A binder for this site on a CRM domain-containing protein from Bacillales faces a mixed surface: one helix is positively charged, another is rich in glutamates, and the neighbouring strands expose hydrophobic side chains. All structures and outcomes here are computed, and none has been tested experimentally.

Target: MLTGPQKRFLRKEAHGLQPIFQVGKGGVNPNMVSQISDALLARELLKVSVLQNCEVPKEEVAEMLSERTGSELVQLIGRTIILYKESHKNKQIELP

Starting antibody Fv: VH: QITLKESGPTLVKPTQTLTLTCTVSGFFGEIKDIHWIRQPPGKALEWLGVIDKEGTKYYNAAFMSRLTITKDNSKNQVVLTMNNMDPVDTATYYCARSSLFSQSFFYWGQGTLVTVSS VL: DIQMTQSPSSLSASVGDRVTITCKASQDIFDDLAWYQQKPGKAPKLLIYDATERRTGVPDRFSGSGYGTDFTFTISSLQPEDIATYFCQQGFSDRLTFGQGTKLEIK

Predicted starting complex, target first:
């Protein structure tokens, strides 16, 4: 569970990142969860965008992704989801 | 889709113990953070406490001595127990769920009015 | 405890008016502020979270702004169905607190 300072730190670290995944009409599926989990293992911190054609509310998409990838939900801003998961293999981020 | 519903007695006598049950449905996985919040008639909302996903409890210090929150995952229920009720405790009691990304309440029960009088 | 002070406590406006409600926190809460609408006999409904983020399904006429201690909630063009009491709430501390509310009425 992230503390307030840890969330604010990660939000700053994410500022320059671009979304590398998009959730569209099909919503969240197992293949997408697997791809995001692999990216978290490599990067620890990433952005996912919820496309306008997604019929699932963005708030539900955000919680589904966090739950199914075992990641921390750092922020939902606009239609962009920011996820964090510590990677023991590729540790890059030191939390305050 | 996620729903919360409060149930329990609507009338309690002074000094008695109030027990309210929040039944939660429509969620993924285990019960997330469930808060209890009350609203005296015509007054501001008061946060009472929370039980988190791991079962850890945090209480408002003003109520801590007489407040207990417990969870039964097998029944999808969170239970509020409040000892030594007083007429000042008359309020509508809500259970609510915060989101995973902020401490704001996306899901509320309908509320139940509890009147404390002799 | 973090005190949340709303103003005004009540407000009367005409359909089509711009309505502004303010909320001041007794200490820095960053953007950990939510706005709720509550109609008589109903549970509060979340409109705005993280100071500025509209919940899915909330009409565009509702908006929030601010950071730190001073926050503003705006209805750009008041509609008849907007009659309600509006509350702010801080989500920063371990003990969550609410503003006393602003009762909004239509002239």
């Amino acid at each position: 569970m992230l503390t307030g300072p840890q969330k604010r730190f990660l939000r700053k670290e994410a500022h320059g990142l671009q979304p590398i995944f998009q959730v569209g009409k099909g919503g969240v599926n197992p293949n997408m969860v697997s791809q995001i989990s692999d990216a978290l293992l490599a990067r620890e911190l990433l952005k996912v965008s919820v496309l306008q054609n997604c019929e699932v509310p963005k708030e539900e998409v955000a919680e589904m992704l966090s739950e199914r990838t075992g990641s921390e939900l750092v922020q939902l801003i606009g239609r962009t989801i920011i996820l964090y998961k510590e990677s023991h293999k590729n540790k890059q981020i030191e939390l305050p | 889709q996620i729903t919360l519903k409060e149930s329990g007695p609507t009338l309690v006598k002074p000094t008695q113990t109030l027990t309210l049950t929040c039944t939660v449905s429509g969620f993924f996985g285990e019960i997330k953070d469930i808060h209890w919040i009350r609203q005296p008639p015509g007054k501001a909302l008061e946060w009472l406490g929370v039980i988190d996903k791991e079962g850890t409890k945090y209480y408002n210090a003003a109520f801590m001595s007489r407040l207990t929150i417990t969870k039964d995952n097998s029944k999808n229920q969170v239970v509020l127990t409040m000892n030594n009720m007083d007429p000042v405790d008359t309020a509508t009691y809500y259970c609510a769920r915060s989101s995973l990304f902020s401490q704001s309440f996306f899901y509320w029960g309908q509320g139940t009015l509890v009147t404390v009088s002799s | 405890d973090i005190q949340m002070t709303q103003s005004p406590s009540s407000l009367s406006a005409s359909v089509g008016d711009r309505v502004t409600i303010t909320c001041k926190a007794s200490q820095d809460i960053f953007d950990d502020l939510a706005w709720y609408q509550q109609k008589p006999g109903k549970a509060p409904k979340l409109l705005i979270y993280d100071a500025t983020e509209r919940r899915t399904g909330v009409p565009d006429r509702f908006s929030g702004s601010g950071y730190g201690t001073d926050f503003t909630f705006t209805i750009s063009s008041l509609q008849p169905e907007d009659i309600a009491t509006y509350f702010c709430q801080q989500g920063f501390s371990d003990r969550l607190t609410f503003g006393q509310g602003t009762k909004l009425e239509i002239k």

H: and L: mark the antibody's heavy and light chains, each numbered sequentially; target residues have no prefix. Each step modifies the parent, the best design so far, and its changes are kept only if it outranks that parent.

## Step 1

Problem: H:Lys32 forms a salt bridge with Glu67, H:Leu100 contacts Glu63, and L:Glu53 contacts Ile77 and Gly78. What follows from H:Lys32→Arg, H:Leu100→Tyr and L:Glu53→Leu?

Solution: The design ranks far lower. No reliable binding pose emerges, so contacts cannot explain why.

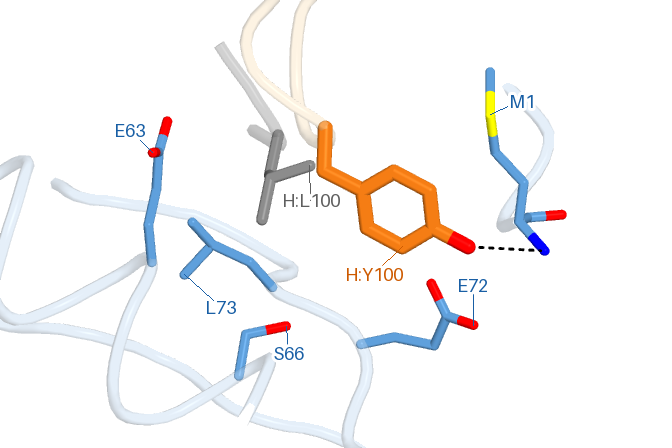
H:Leu100→Tyr near Glu63, Ser66 and Leu73, with the old side chain gray, the new one orange and target residues blue. Each close-up shows one of several predicted models, with close polar atoms joined by dashes; the discussion ignores those that don't recur across predictions.

## Step 2

Problem: Framework residue L:Tyr49 grazes Lys58, Glu59 and Leu76, while L:Glu53 rests against Ile77 and hydrogen-bonds to Gly78's backbone. How do L:Tyr49→Arg and L:Glu53→Asp fare?

Solution: Predicted binding is reduced. The arginine bonds to Leu76's backbone and the aspartate pairs with Lys58, but lost Ile77 packing and repulsion between the arginine and Lys58 may outweigh these gains.

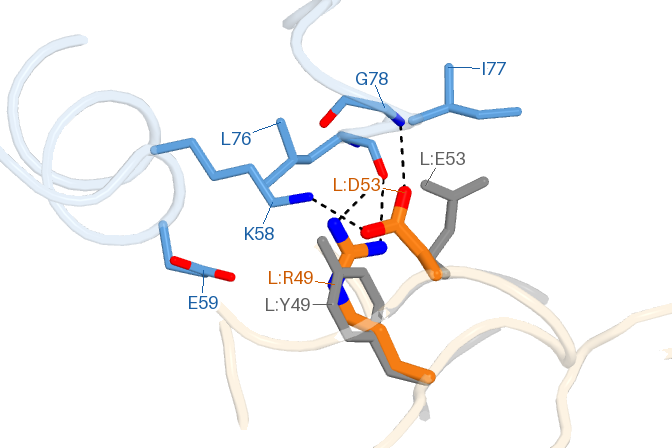
L:Tyr49→Arg and L:Glu53→Asp beside Lys58, Leu76 and Ile77.

## Step 3

Problem: H:Leu100 meets Glu63 through packing and a backbone hydrogen bond, and L:Phe30 lies against Arg8. What do H:Leu100→Asn and L:Phe30→Leu do?

Solution: A much weaker binder is expected. L:Leu30 still meets Arg8, but H:Asn100 only brushes Glu63, and L:Arg54 loses its bond to Lys58. These losses plausibly outweigh new contacts between L:Tyr49 and Glu59.

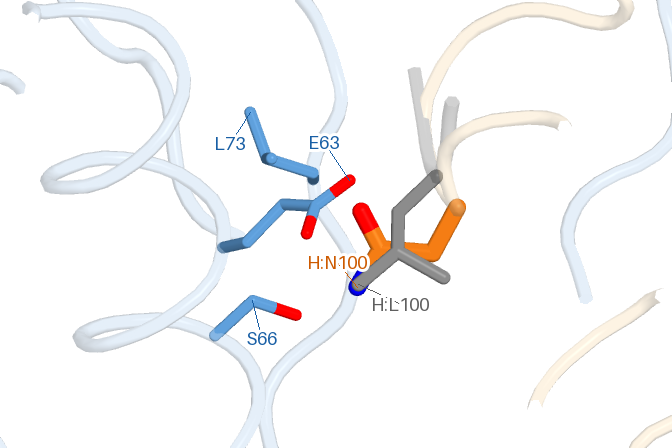
H:Leu100→Asn with Glu63, Ser66 and Leu73.

## Step 4

Problem: L:Arg55 hardly reaches Glu59, and L:Phe92 skims Arg8. What happens with L:Arg55→Leu and L:Phe92→Glu?

Solution: The design ranks higher and becomes the parent. The leucine packs against Glu59, the glutamate forms a salt bridge with Arg8, and H:Phe101's backbone bonds to Lys7. Closer packing, charge pairing or both may be responsible.

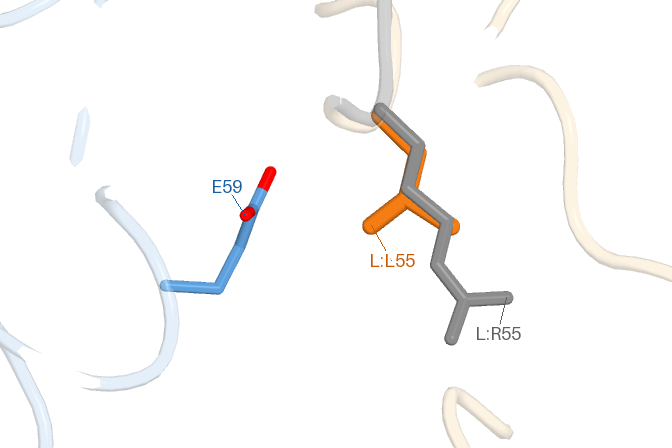
L:Arg55→Leu next to Glu59.

## Step 5

Problem: H:Phe106 packs against Glu59, L:Phe30 against Arg8, and L:Thr56 hydrogen-bonds to Glu59. Where do H:Phe106→His, L:Phe30→Gln and L:Thr56→Asn lead?

Solution: Predicted binding is greatly reduced, and the antibody cannot be placed with confidence. Replacing both phenylalanines with polar residues may remove needed packing.

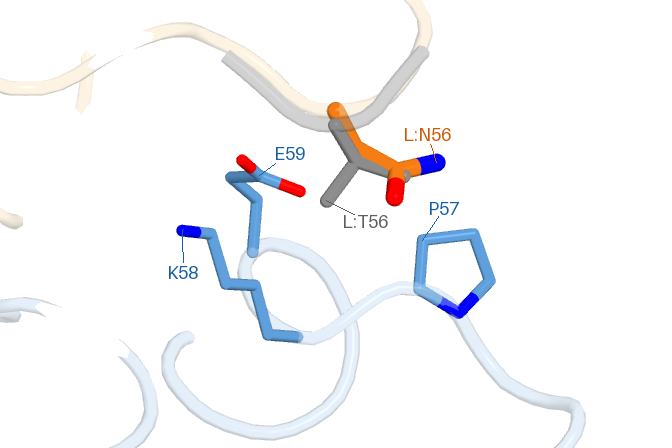
L:Thr56→Asn alongside Pro57, Lys58 and Glu59.

## Step 6

Problem: Salt bridges link H:Arg97 to Glu63, and both L:Asp31 and L:Asp50 to Arg11. What comes of H:Arg97→Glu, L:Asp31→Tyr and L:Asp50→Pro?

Solution: This variant ranks far worse, with no dependable pose. Each change removes a complementary charge, a likely cause, and proline may also distort its loop.

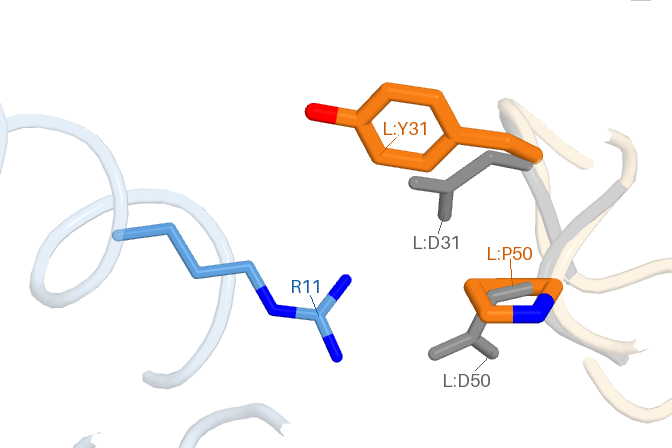
L:Asp31→Tyr and L:Asp50→Pro near Arg11, overlaid on the parent's pose.

## Step 7

Problem: H:Asp33 has no lasting contact, H:Phe101 covers Leu73 and Leu76, and L:Leu55 meets Glu59. How do H:Asp33→Asn, H:Phe101→Trp and L:Leu55→Arg compare?

Solution: Predicted binding is essentially unchanged, so the parent stays. Tryptophan adds packing against Glu59 and Gln75, but L:Arg55 hardly reaches Glu59, packing at Glu67 recedes, and L:Asp50 releases Arg11. Gains and losses may cancel.

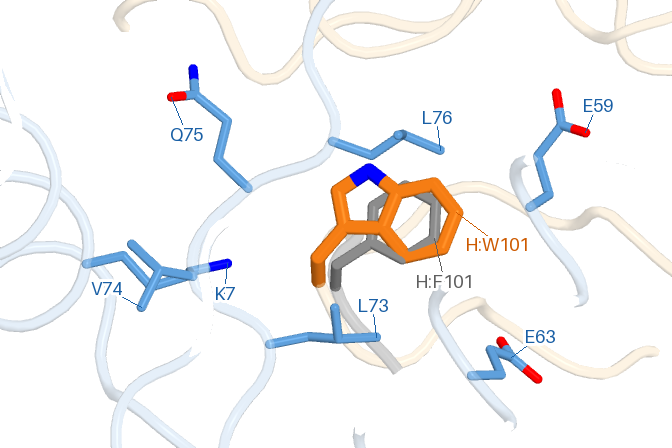
H:Phe101→Trp among Glu59, Leu73, Gln75 and Leu76.

## Step 8

Problem: H:Ser102 grazes Lys7, H:Gln103 has no stable partner, and L:Asp32 brushes Arg8. What do H:Ser102→Thr, H:Gln103→Asn and L:Asp32→Glu bring?

Solution: The design is expected to be a stronger binder, and all three changes carry forward. L:Glu32 forms a salt bridge with Lys7, although L:Asp50 loses Arg11. Since the new heavy-chain residues touch only lightly, glutamate's longer reach is a plausible but unisolated cause.

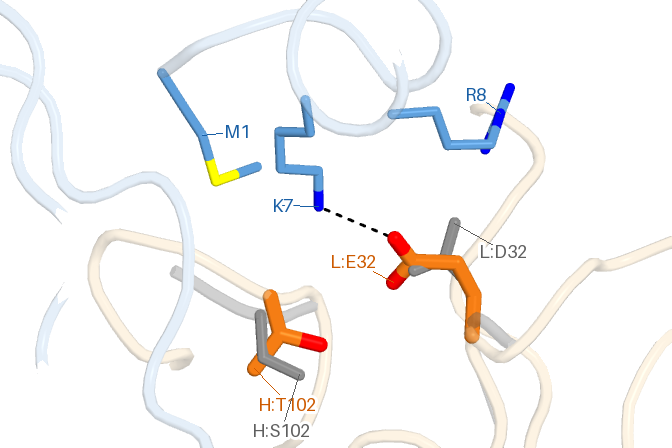
H:Ser102→Thr and L:Asp32→Glu with Met1, Lys7 and Arg8.

## Step 9

Problem: H:Phe28 skims Glu67, and H:Phe106 rests against Glu59. What follows H:Phe28→Asp and H:Phe106→Asn?

Solution: The variant ranks lower. Neither new residue holds a contact, and H:Leu100 loses its backbone bond to Glu63. Small polar groups probably cover the acidic helix less well than rings.

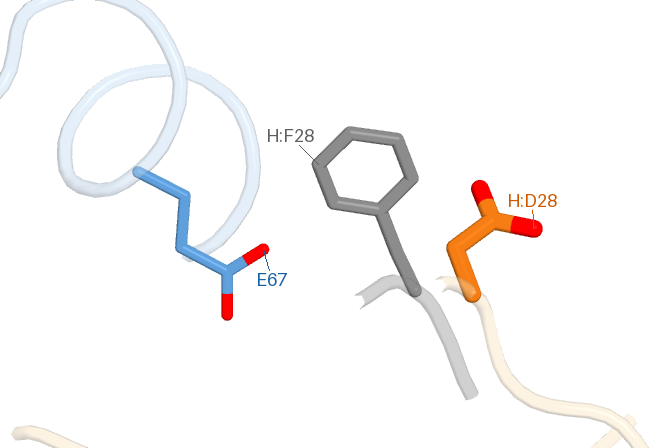
H:Phe28→Asp near Glu67.

## Step 10

Problem: H:Phe101 covers Leu73 and Leu76 and bonds to Lys7 through its backbone; L:Gly91 makes no regular contact. How do H:Phe101→Trp and L:Gly91→Ala fare?

Solution: Predicted binding is improved, and both are kept. Tryptophan retains those contacts and adds Glu59, this time with L:Leu55 in place. Its larger ring probably helps, though the alanine, which lacks a target partner, could contribute indirectly.

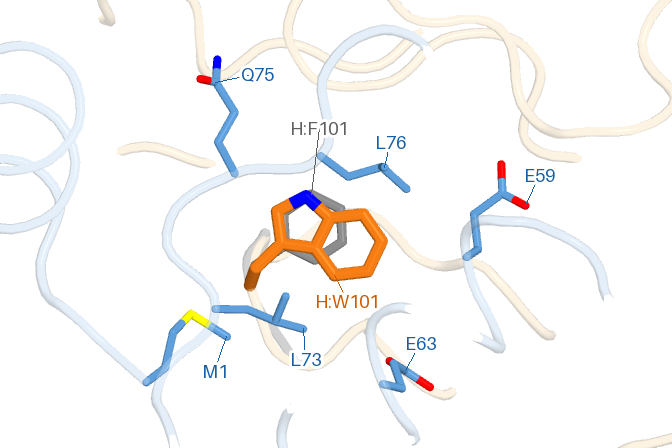
H:Phe101→Trp beside Glu59, Leu73 and Leu76.

## Step 11

Problem: H:Leu100 engages Glu63 and Glu67, while H:Asn103 brushes Met1. What results from H:Leu100→His and H:Asn103→Phe?

Solution: The design ranks far lower. Phenylalanine packs against Met1 and H:Lys32 pairs with Glu63, but histidine leaves both glutamates and H:Trp101 loses Glu59. A looser fit along the acidic helix seems likely.

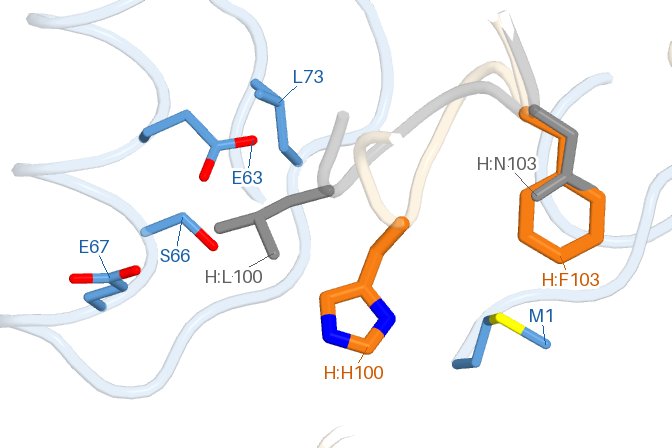
H:Leu100→His and H:Asn103→Phe with Met1, Glu63 and Glu67.

## Step 12

Problem: L:Glu32 pairs with Lys7, and L:Thr56 touches Pro57 and hydrogen-bonds to Glu59. What about L:Glu32→Asp and L:Thr56→Asp?

Solution: A weaker binder is expected. L:Asp32 switches to Arg8, while L:Asp56 gains Lys58 contacts and a salt bridge with Arg79 but sits close to Glu59. Repulsion there, or the lost Lys7 pairing, may dominate.

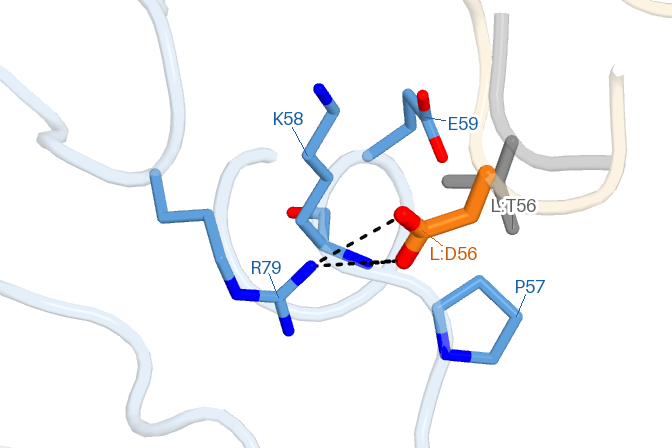
L:Thr56→Asp among Pro57, Lys58, Glu59 and Arg79.

## Step 13

Problem: H:Leu100 lies against Glu63 and Glu67, and L:Tyr49 grazes Lys58, Glu59 and Leu76. What does H:Leu100→His do alongside L:Tyr49→Thr?

Solution: Predicted binding is sharply reduced. Histidine merely skims Glu63 and Ser66, and threonine holds no contact. Together with step 11, this suggests that the leucine's fit matters.

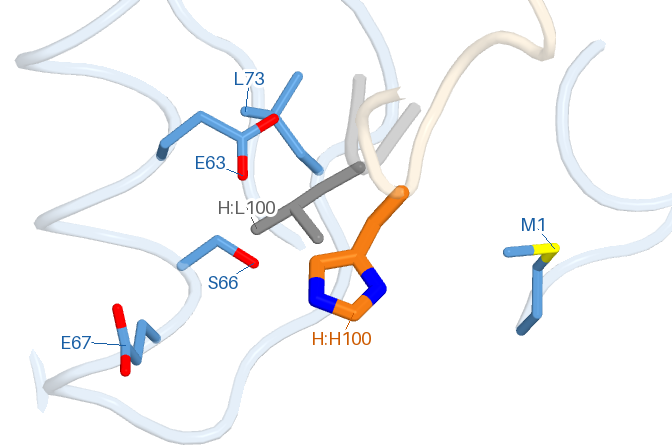
H:Leu100→His near Glu63, Ser66 and Glu67.

## Step 14

Problem: H:Tyr58 has no persistent contact, H:Ser99 brushes Met1 and Glu63, and L:Glu53 contacts Ile77 and Gly78. Where do H:Tyr58→Asn, H:Ser99→Gly and L:Glu53→Gln lead?

Solution: The design ranks better and replaces the parent. Contacts at the changed positions stay the same, but H:Trp101 now packs against Glu63, and L:Tyr49 packs against and hydrogen-bonds to Glu59. Glycine may let the loop settle differently, although no change is isolated.

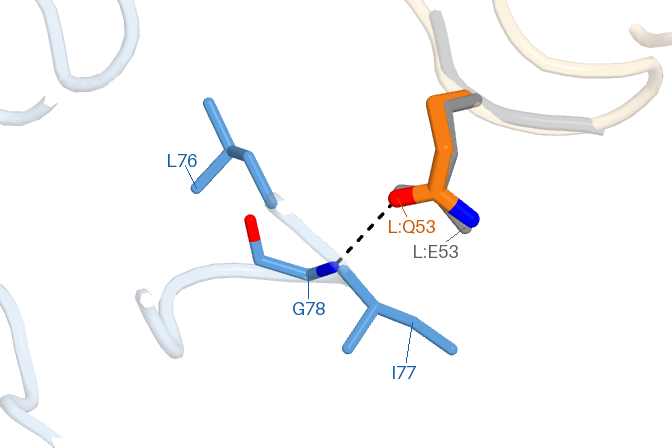
L:Glu53→Gln beside Leu76, Ile77 and Gly78.

## Step 15

Problem: H:Arg97 pairs with Glu63, H:Gly99 grazes Met1 and Glu63, and L:Leu55 meets Glu59. What happens with H:Arg97→Asn, H:Gly99→Leu and L:Leu55→Tyr?

Solution: This is expected to be a much weaker binder. Tyrosine still meets Glu59, but the salt bridge disappears, H:Trp101 loses Glu63 and H:Phe106 loses Glu59. Both the missing charge and added bulk may contribute.

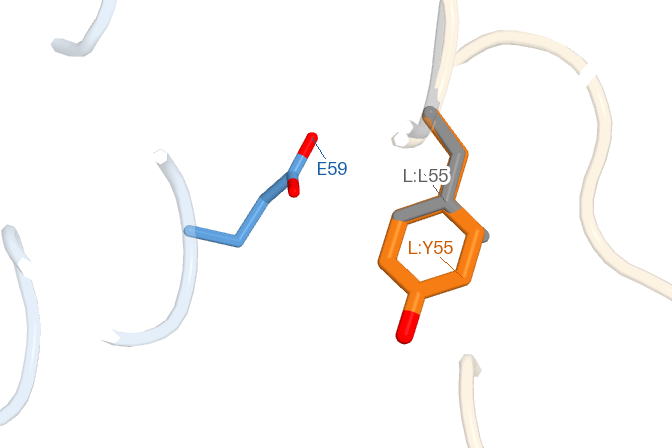
L:Leu55→Tyr next to Glu59.

## Step 16

Problem: H:Asn103 skims Met1, and L:Gln53 contacts Ile77 and Gly78. How do H:Asn103→Arg and L:Gln53→Glu compare?

Solution: The variant ranks about the same and is not kept. Arginine packs against Met1, and glutamate reproduces glutamine's contacts, suggesting that length matters more than charge at L:53.

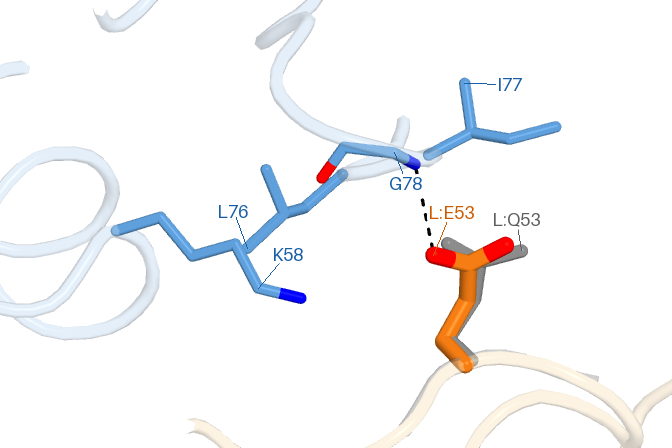
L:Gln53→Glu with Lys58, Ile77 and Gly78.

## Step 17

Problem: H:Trp101 spans Glu59, Glu63, Leu73 and Leu76, and L:Leu55 rests against Glu59. What follows H:Trp101→Gln and L:Leu55→Lys?

Solution: Predicted binding is reduced. Glutamine keeps the backbone bond to Lys7 but packs only against Leu73, and lysine hardly reaches Glu59 despite its opposite charge. Lost packing probably outweighs the restored pairing of L:Asp50 with Arg11.

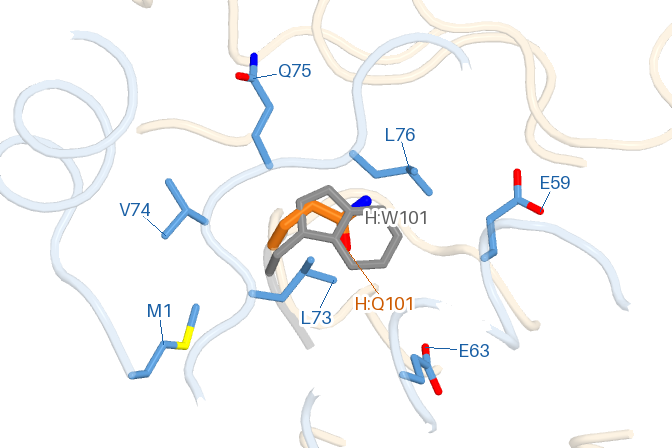
H:Trp101→Gln among Glu59, Glu63, Leu73 and Leu76.

## Step 18

Problem: H:Trp101 covers Glu59, Glu63, Leu73 and Leu76, while L:Thr56 touches Pro57 and hydrogen-bonds to Lys58 and Glu59. What do H:Trp101→Val and L:Thr56→Trp do?

Solution: The design ranks far worse and has no trustworthy pose. Valine may be too small for its surface, and tryptophan too bulky for threonine's place.

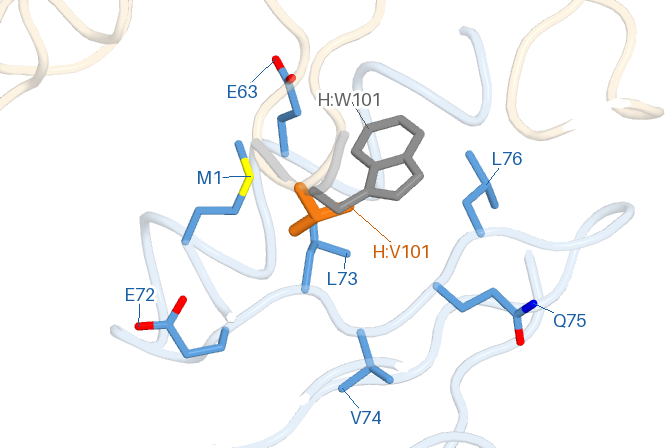
H:Trp101→Val near Glu63, Leu73 and Leu76, overlaid on the parent's pose.

## The resulting design

The design from step 14 is the overall best and ranks far higher than the start. It combines the changes from steps 4, 8, 10 and 14.

Final Fv: VH: QITLKESGPTLVKPTQTLTLTCTVSGFFGEIKDIHWIRQPPGKALEWLGVIDKEGTKNYNAAFMSRLTITKDNSKNQVVLTMNNMDPVDTATYYCARSGLWTNSFFYWGQGTLVTVSS VL: DIQMTQSPSSLSASVGDRVTITCKASQDIFDELAWYQQKPGKAPKLLIYDATQRLTGVPDRFSGSGYGTDFTFTISSLQPEDIATYFCQQAESDRLTFGQGTKLEIK

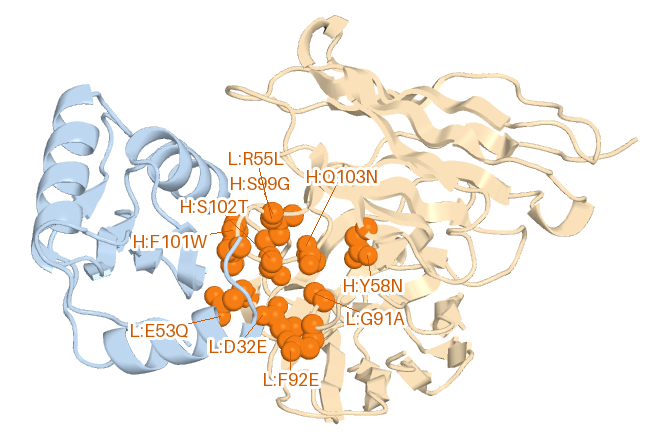
The whole final complex, with the target pale blue, the binder pale orange and side chains that differ from the start as orange spheres.

## What this target wants

The predictions favor complementary charges with enough reach: L:Asp31, L:Glu32 and L:Glu92 meet Arg11, Lys7 and Arg8 respectively, while H:Lys32 and H:Arg97 meet Glu67 and Glu63.

They also favor hydrophobic packing, even against glutamates, whose side chains have nonpolar stems. H:Trp101 spans the acidic helix and the strand leucines, H:Leu100 lies against Glu63 and Glu67, and H:Phe106, L:Tyr49 and L:Leu55 surround Glu59. Nearby, they favor a small, neutral hydrogen-bonding residue, threonine, at L:56, and glutamine or glutamate at L:53.

Because changes come in groups, single-position lessons remain inferences. With that caution, the predictions argue against replacing H:Leu100, shrinking the aromatics at H:101 and H:106, stripping away the charges that face Glu63 and Arg11, or placing like charges beside Lys58 or Glu59.